Biochemist: The target is the bacterial molybdopterin synthase sulfur carrier subunit: MATVTVRVYLTEAFKQGPIPLSATTCIEALRRLVTEYPVLKGVILTEEMKLKRDYIYLLNGKSIEFLGKEDTLLKDGDTISLFPPIGGG

The starting minibinder is: SMEEELVRLSRQAVAQGDVRAAKNIAAVMFREGFVEEAGRAIKELRRRHPEAYRRNRYLFDRSDNPEFLALVREAEAQ

Backbone model:
């Protein structure tokens, strides 16, 4: 289990600073985030609690689609950054 | 600061040629008022990865923010 920070760059509807979490994989961290902040369900993950194709999920600046996707392992001090789909700006 | 973090993430996405990520980060920078940084990122993305940019340019046309599209066009003109 690793202590990581999640940063969510959504619109005005969700204005939280960096959120510390403990998790082993990227998908676990995101699911724990949705559990703590239910407003994010269906927003950062699908209703089935899976990655959304249009969302950008970065681990230390690198898109997890080029890593292990949902099963990407985390290390202490990692940062996960979430960006909404193109056109959300 | 949020600006420094966004610029760092933007530079990484640009260096990687990750057009989708770079565009979404630029859109966030624009929304937060970091307009010059957003324009620079788009210009650098196009300069460093012209083929990847051209292949994915259509993604900007799906934006519902005409001011961001204007920034993109301005950066492309430079």
């Amino acid at each position: 289990m690793a202590t990581v920070t999640v940063r969510v760059y959504l619109t005005e509807a969700f204005k939280q600073g960096p959120i510390p979490l403990s998790a082993t994989t990227c998908i676990e961290a995101l699911r724990r985030l949705v559990t703590e902040y239910p407003v994010l369900k269906g927003v950062i993950l699908t209703e089935e609690m899976k990655l959304k194709r249009d969302y950008i999920y970065l681990l230390n600046g690198k898109s997890i689609e080029f890593l292990g996707k949902e099963d990407t392992l985390l290390k202490d001090g990692d940062t996960i950054s979430l960006f909404p789909p193109i056109g959300g700006g | 600061s949020m600006e420094e973090e966004l610029v760092r993430l933007s530079r990484q996405a640009v260096a990687q040629g990750d057009v989708r990520a770079a565009k979404n980060i630029a859109a966030v920078m624009f929304r937060e008022g970091f307009v010059e940084e957003a324009g620079r990122a788009i210009k650098e993305l196009r300069r460093r990865h012209p083929e990847a940019y051209r292949r994915n340019r259509y993604l900007f046309d799906r934006s519902d923010n005409p001011e961001f599209l204007a920034l993109v066009r301005e950066a492309e003109a430079q």

All structures and binding effects here are computed, not measured.

Is the binder mutant p.Arg20Ile predicted to bind the target more strongly?

Structural biologist: No, it is predicted to bind far more weakly. Arg20, on the binder's second helix, rests against target Ile56 and forms a salt bridge with target Glu65. Isoleucine has no charge and only grazes Ile56, which probably explains the loss. We keep the starting design.

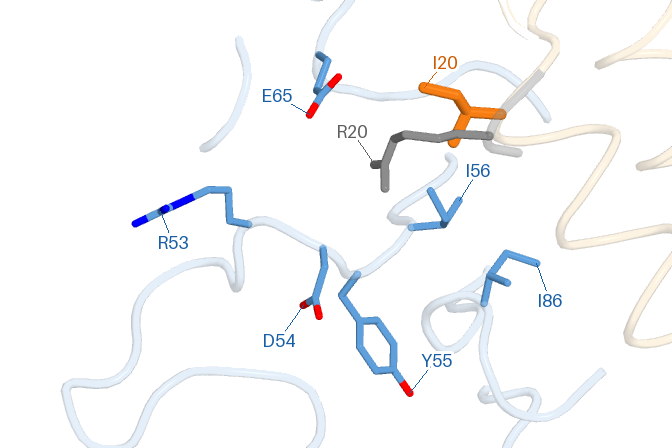
Binder p.Arg20Ile near target Ile56 and Glu65, with the old side chain gray, the new one orange and target residues blue. Here and below, any dashes link polar atoms that lie close in one sampled model; only those that persist from model to model count as bonds in the text.

Biochemist: Claim: p.Ser63Thr and the starting design bind about equally in the predictions. True or false?

Structural biologist: True, about equally. In a binder loop, serine brushes target Gly87, and threonine brushes Gly87 and Gly88. The extra methyl group seems to matter little at this fringe, and it is not kept.

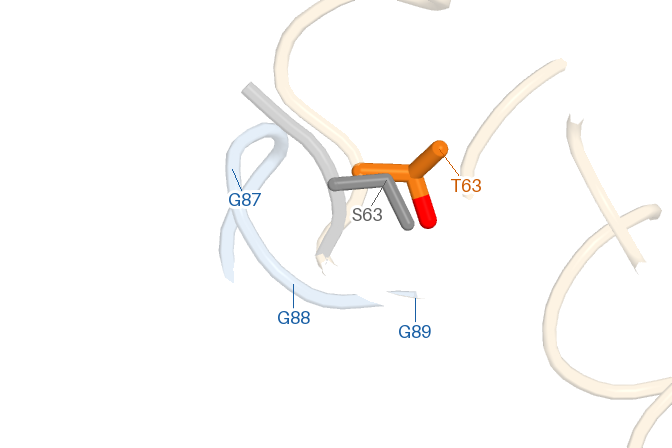
Binder p.Ser63Thr beside target Gly87, Gly88 and Gly89.

Biochemist: Give a verdict on p.Arg20Phe + p.Asp64Asn: tighter, looser or the same?

Structural biologist: Far looser, by prediction, and with no reliable placement of the binder. Before, its Arg20 paired with target Glu65 and its Asp64 skimmed target Gly87. Losing the arginine is again a plausible cause, though the two mutations cannot be separated.

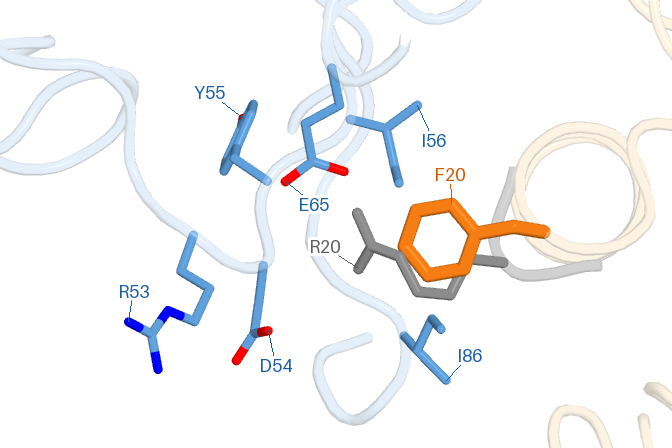
Binder p.Arg20Phe with target Asp54, Ile56 and Glu65.

Biochemist: Is p.Glu5Val expected to bind more strongly?

Structural biologist: No, it is expected to bind far more weakly. Glu5, on the binder's first helix, lies against target Arg7, while the mutant has no dependable bound structure. I infer that an acidic side chain suits that positive neighbor.

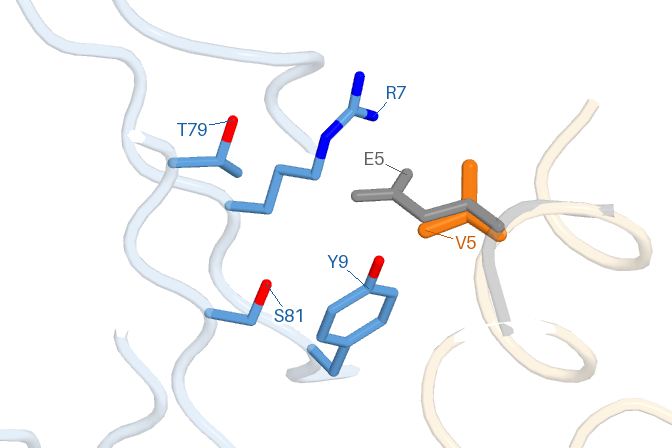
Binder p.Glu5Val near target Arg7 and Tyr9.

Biochemist: Claim: p.Leu9His + p.Gln12Asn + p.Gln16Thr binds about as well as the starting design. True or false?

Structural biologist: False; predicted binding is far worse. On the binder's first helix, His9 keeps leucine's contacts with target Tyr9 and Phe83 and adds a hydrogen bond to Ser81. Binder residue 12 moves its hydrogen bond from the target's Asn60 backbone to that of Gly61, and residue 16 loses its faint contacts. Putting polar histidine against an aromatic patch may be costly, but its effect is not isolated.

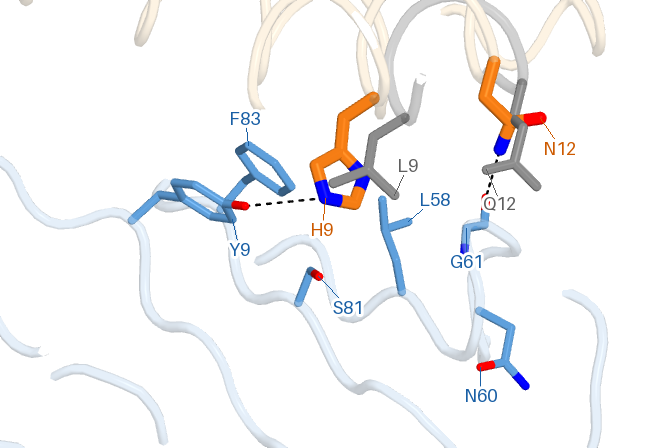
Binder p.Leu9His + p.Gln12Asn with target Tyr9, Asn60, Gly61, Ser81 and Phe83.

Biochemist: Your verdict on p.Glu3Arg + p.Asn24Ser: tighter, looser or the same?

Structural biologist: Tighter in the prediction, so this becomes the best design so far. Binder residue 3 has no steady target contact in either form. On the second helix, Ser24 keeps asparagine's hydrogen bond to the target's Pro84 backbone but gives up packing against Ile56 and Ile86. These contacts do not explain the gain.

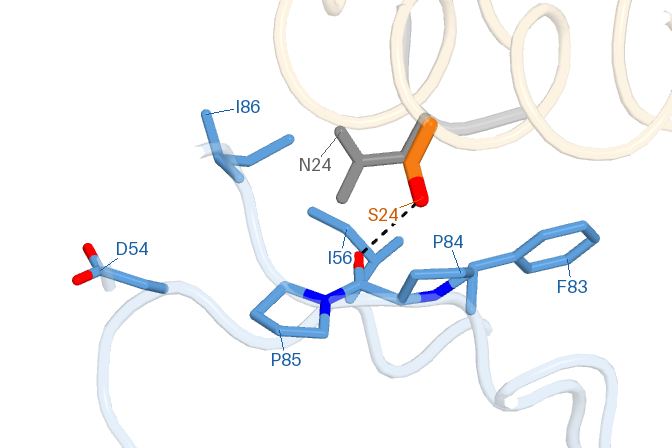
Binder p.Asn24Ser among target Ile56, Pro84 and Ile86.

Biochemist: On that background, is p.Ser24Asn + p.Arg62Ser predicted to bind more strongly?

Structural biologist: No, predicted binding weakens, so neither is kept. Binder Asn24 regains target Ile56 and still bonds to Pro84. On the binder's fourth helix, Ser62 only skims the target's tail, as arginine did, while binder Arg20 and Leu59 lose their packing against target Ile86. Either mutation could be responsible.

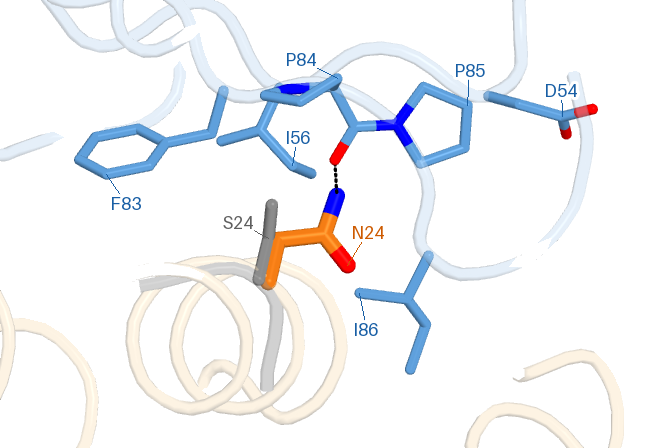
Binder p.Ser24Asn with target Ile56, Pro84 and Ile86.

Biochemist: Claim: p.Arg31Tyr + p.Glu32Val + p.Leu59Val and the best design so far bind about equally. True or false?

Structural biologist: True, as computed, and the mutations are not carried forward. Binder Arg31 bonds to the target's Tyr9 backbone and forms a salt bridge with Glu12, whereas tyrosine leans on target Leu10. Binder residue 32 has no steady contact either way, and Val59 still meets target Ile86. New packing may offset the lost polar contacts.

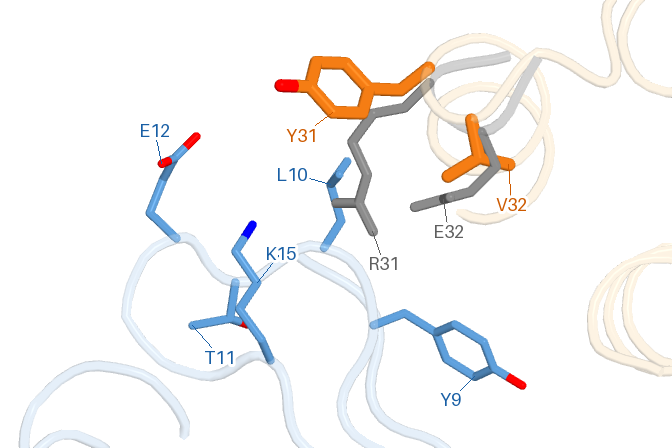
Binder p.Arg31Tyr + p.Glu32Val near target Tyr9, Leu10, Glu12 and Lys15.

Biochemist: Give a verdict on p.Gln16Ser + p.Arg20Gln: tighter, looser or the same?

Structural biologist: Looser, by prediction. In the best design so far, binder Arg20 forms its salt bridge with target Asp54. Glutamine preserves the contact with target Ile86 but not the charge pair. Binder Ser16 loses a light touch on target Gly61 and Lys62, and binder Gln12 loses its bond to target Asn60. Both lost bonds could contribute.

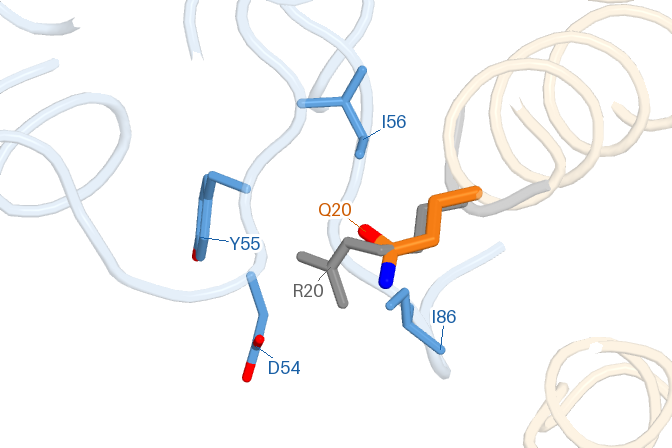
Binder p.Arg20Gln near target Asp54 and Ile86.

Biochemist: Is p.Glu4Arg + p.Ser24Asn + p.Glu74Arg predicted to bind more strongly?

Structural biologist: Yes, predicted binding strengthens, making this the best design so far. Binder Asn24 adds packing against target Ile56 to its Pro84 bond, and target Ile86 now rests on binder Phe60 instead of Arg20 and Leu59. Binder residues 4 and 74 have no steady target contact before or after. Since restoring Asn24 also appears in a losing mutant, the accompanying mutations seem to matter, perhaps through overall charge.

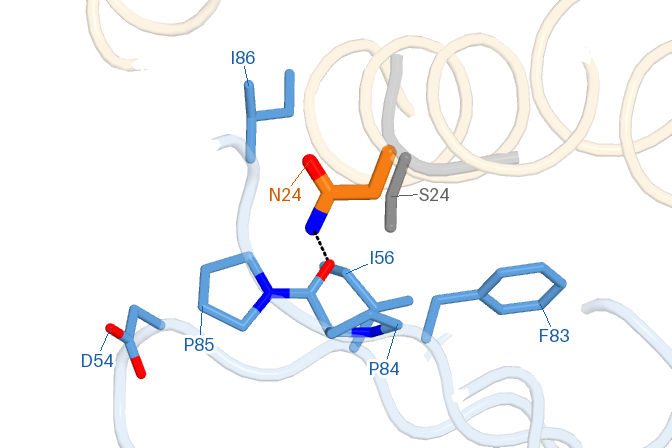
Binder p.Ser24Asn beside target Ile56, Phe83, Pro84 and Ile86.

Biochemist: Claim: p.Glu5Arg + p.Leu59Phe leaves binding about the same. True or false?

Structural biologist: False; modelled binding is far worse, with no trustworthy bound arrangement. Beforehand, binder Glu5 lightly touches target Arg7 and Tyr9, and binder Leu59 grazes target Ile86. Arginine might repel Arg7, or phenylalanine might crowd its surroundings.

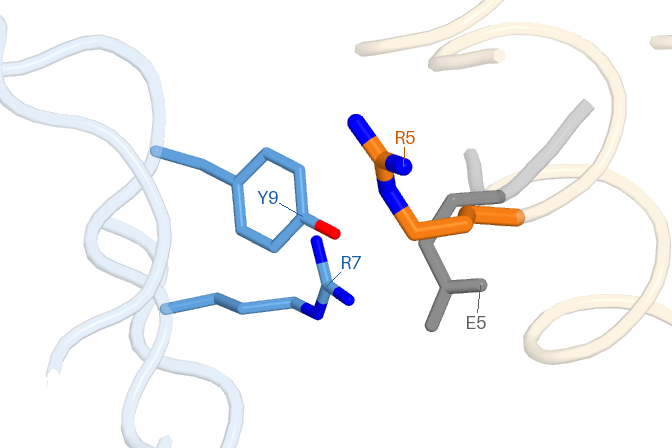
Binder p.Glu5Arg beside target Arg7 and Tyr9.

Biochemist: And p.Ile25Tyr + p.Leu59Trp + p.Phe60Tyr: tighter, looser or the same?

Structural biologist: Far looser in the prediction, and the binder's position is uncertain. Before, its Ile25 sits against target Phe83, while its Phe60 and, faintly, Leu59 meet target Ile86. All three replacements are larger, so overcrowding is a reasonable guess.

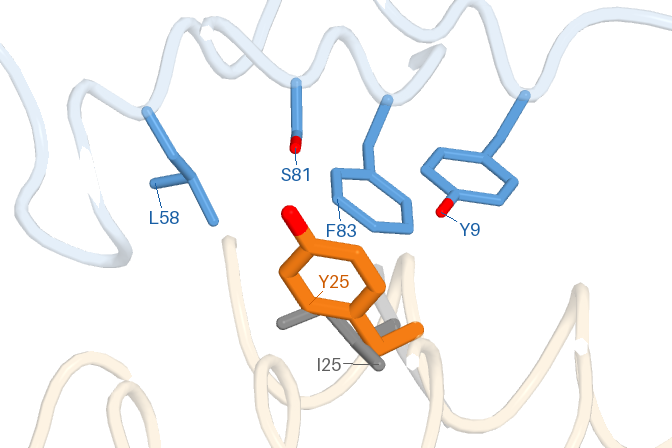
Binder p.Ile25Tyr, laid onto the earlier design's pose, with target Tyr9, Leu58 and Phe83.

Biochemist: Is p.Arg62Leu expected to bind more strongly?

Structural biologist: No, it is expected to bind more weakly. Binder Arg62 now lies against target Ile86, whereas leucine merely brushes Gly87 and Gly88. Arginine's longer reach may be what sustains that packing.

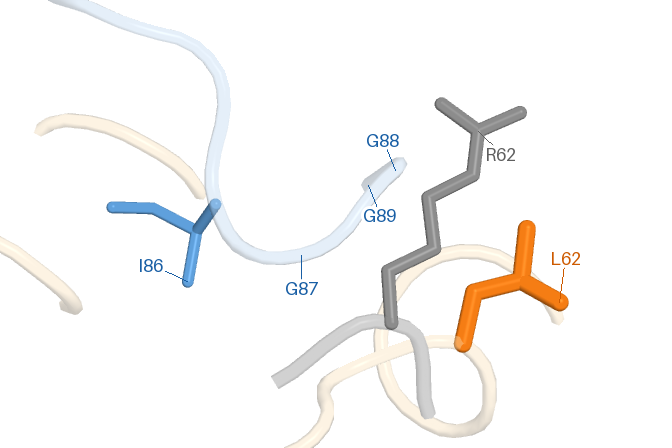
Binder p.Arg62Leu alongside target Ile86, Gly87 and Gly88.

Biochemist: Claim: p.Asn24Asp and the best design so far bind about equally. True or false?

Structural biologist: False; the mutant is predicted to bind far worse. Binder Asp24 still contacts target Ile56 but loses the hydrogen bond to the Pro84 backbone. Asparagine and serine can donate a hydrogen to that carbonyl and charged aspartate cannot, which is the likely cause. The binder also shifts, and its Ile25 leaves target Phe83.

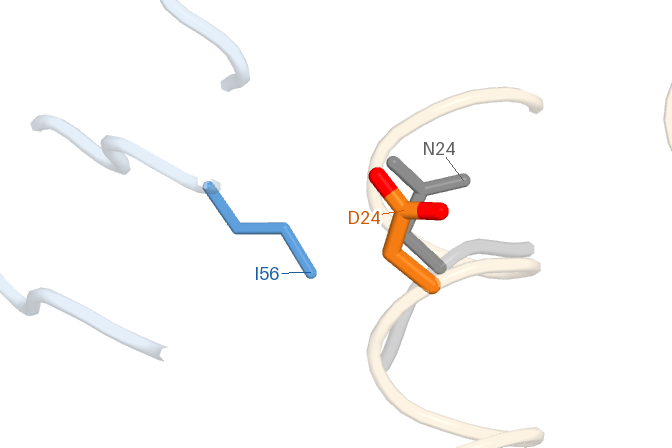
Binder p.Asn24Asp near target Ile56, with the old binder laid onto the new pose.

Biochemist: Give a verdict on p.Lys23Ala: tighter, looser or the same?

Structural biologist: Tighter, as computed, so it becomes the best design so far. At this second-helix position, lysine and alanine both only graze target Ile86. Elsewhere, binder Asp18 gains a hydrogen bond to target Ser63. The benefit may be indirect, since the local contacts do not account for it.

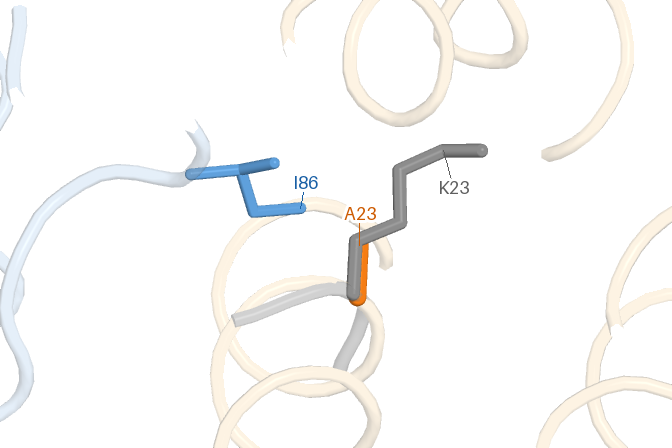
Binder p.Lys23Ala near target Ile86.

Biochemist: Is p.Glu5Met + p.Ala21Met predicted to bind more strongly?

Structural biologist: No, predicted binding is far weaker. Binder residue 5 leaves target Arg7 for Leu58, Gly61 and Phe83. Binder Ala21 lightly touches target Ile56, Leu58 and Ser63, whereas Met21 presses on Ile56. The binder shifts, pulling its Leu6 and Leu9 off target Tyr9, so the new hydrophobic contacts seem to come at the expense of established ones.

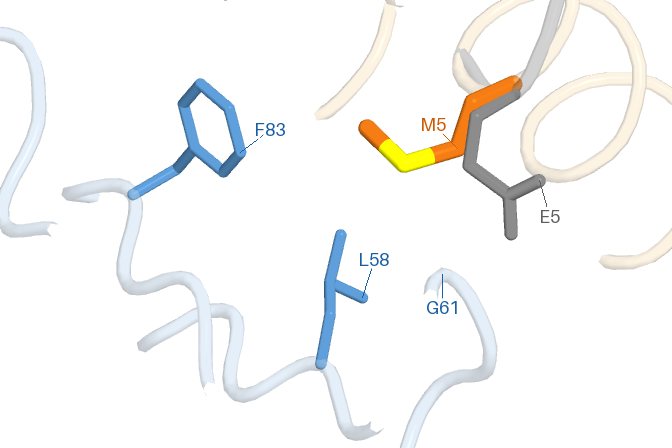
Binder p.Glu5Met with target Leu58, Gly61 and Phe83, the old binder laid onto the new pose.

Biochemist: Claim: p.Glu5Asp + p.Glu32Asn and the best design so far bind about equally. True or false?

Structural biologist: True, predicted binding is comparable, and the pair is not kept. Binder Asp5 forms a salt bridge with target Arg7, which glutamate rests against, while binder Asn32 loses glutamate's salt bridge to target Lys15. The effects may cancel, or both may be small.

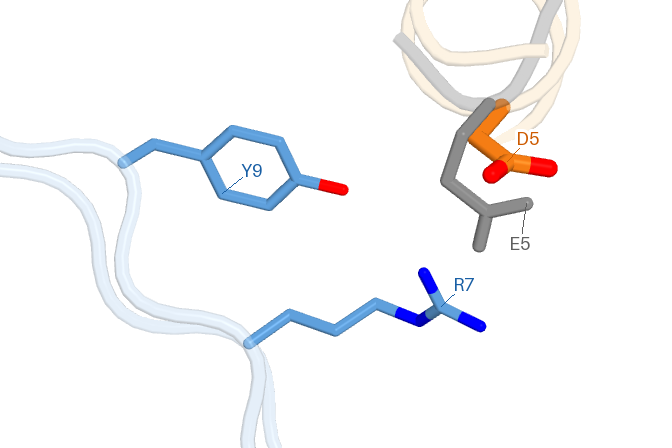
Binder p.Glu5Asp beside target Arg7 and Tyr9.

Biochemist: Which design is best overall?

Structural biologist: The one carrying p.Glu3Arg + p.Glu4Arg + p.Lys23Ala + p.Glu74Arg, with Asn24 restored. It is predicted to bind far better than the start, and its interface is modelled with confidence. Its sequence is: SMRRELVRLSRQAVAQGDVRAAANIAAVMFREGFVEEAGRAIKELRRRHPEAYRRNRYLFDRSDNPEFLALVRRAEAQ

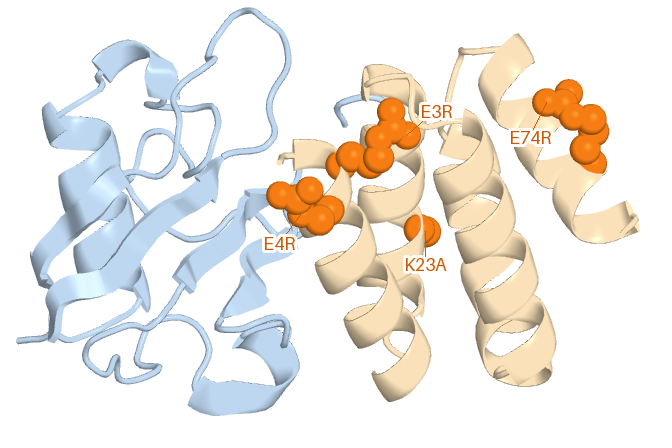
The whole final complex, with the target pale blue, the binder pale orange and side chains that differ from the start as orange spheres.

Biochemist: What does this target want from a binder?

Structural biologist: The predictions favor aliphatic side chains, binder Leu6, Leu9, Ile25 and Val28, over the target's Tyr9 and Phe83 patch, with binder Phe60 and the long Arg62 against target Ile86. They favor a hydrogen bond donor at binder position 24 for the target's Pro84 backbone, an acid at binder position 5 beside target Arg7, and arginine at binder position 20 to reach target Glu65 or Asp54. Binder Gln12 and Asp18 add hydrogen bonds, alanine is preferred to lysine at 23, and positions 31, 32 and 63 appear more tolerant.

They argue against aspartate at binder position 24, against removing the charges at 5 and 20 and, less certainly because those mutations come in groups, against polar or bulkier replacements in the hydrophobic contact area.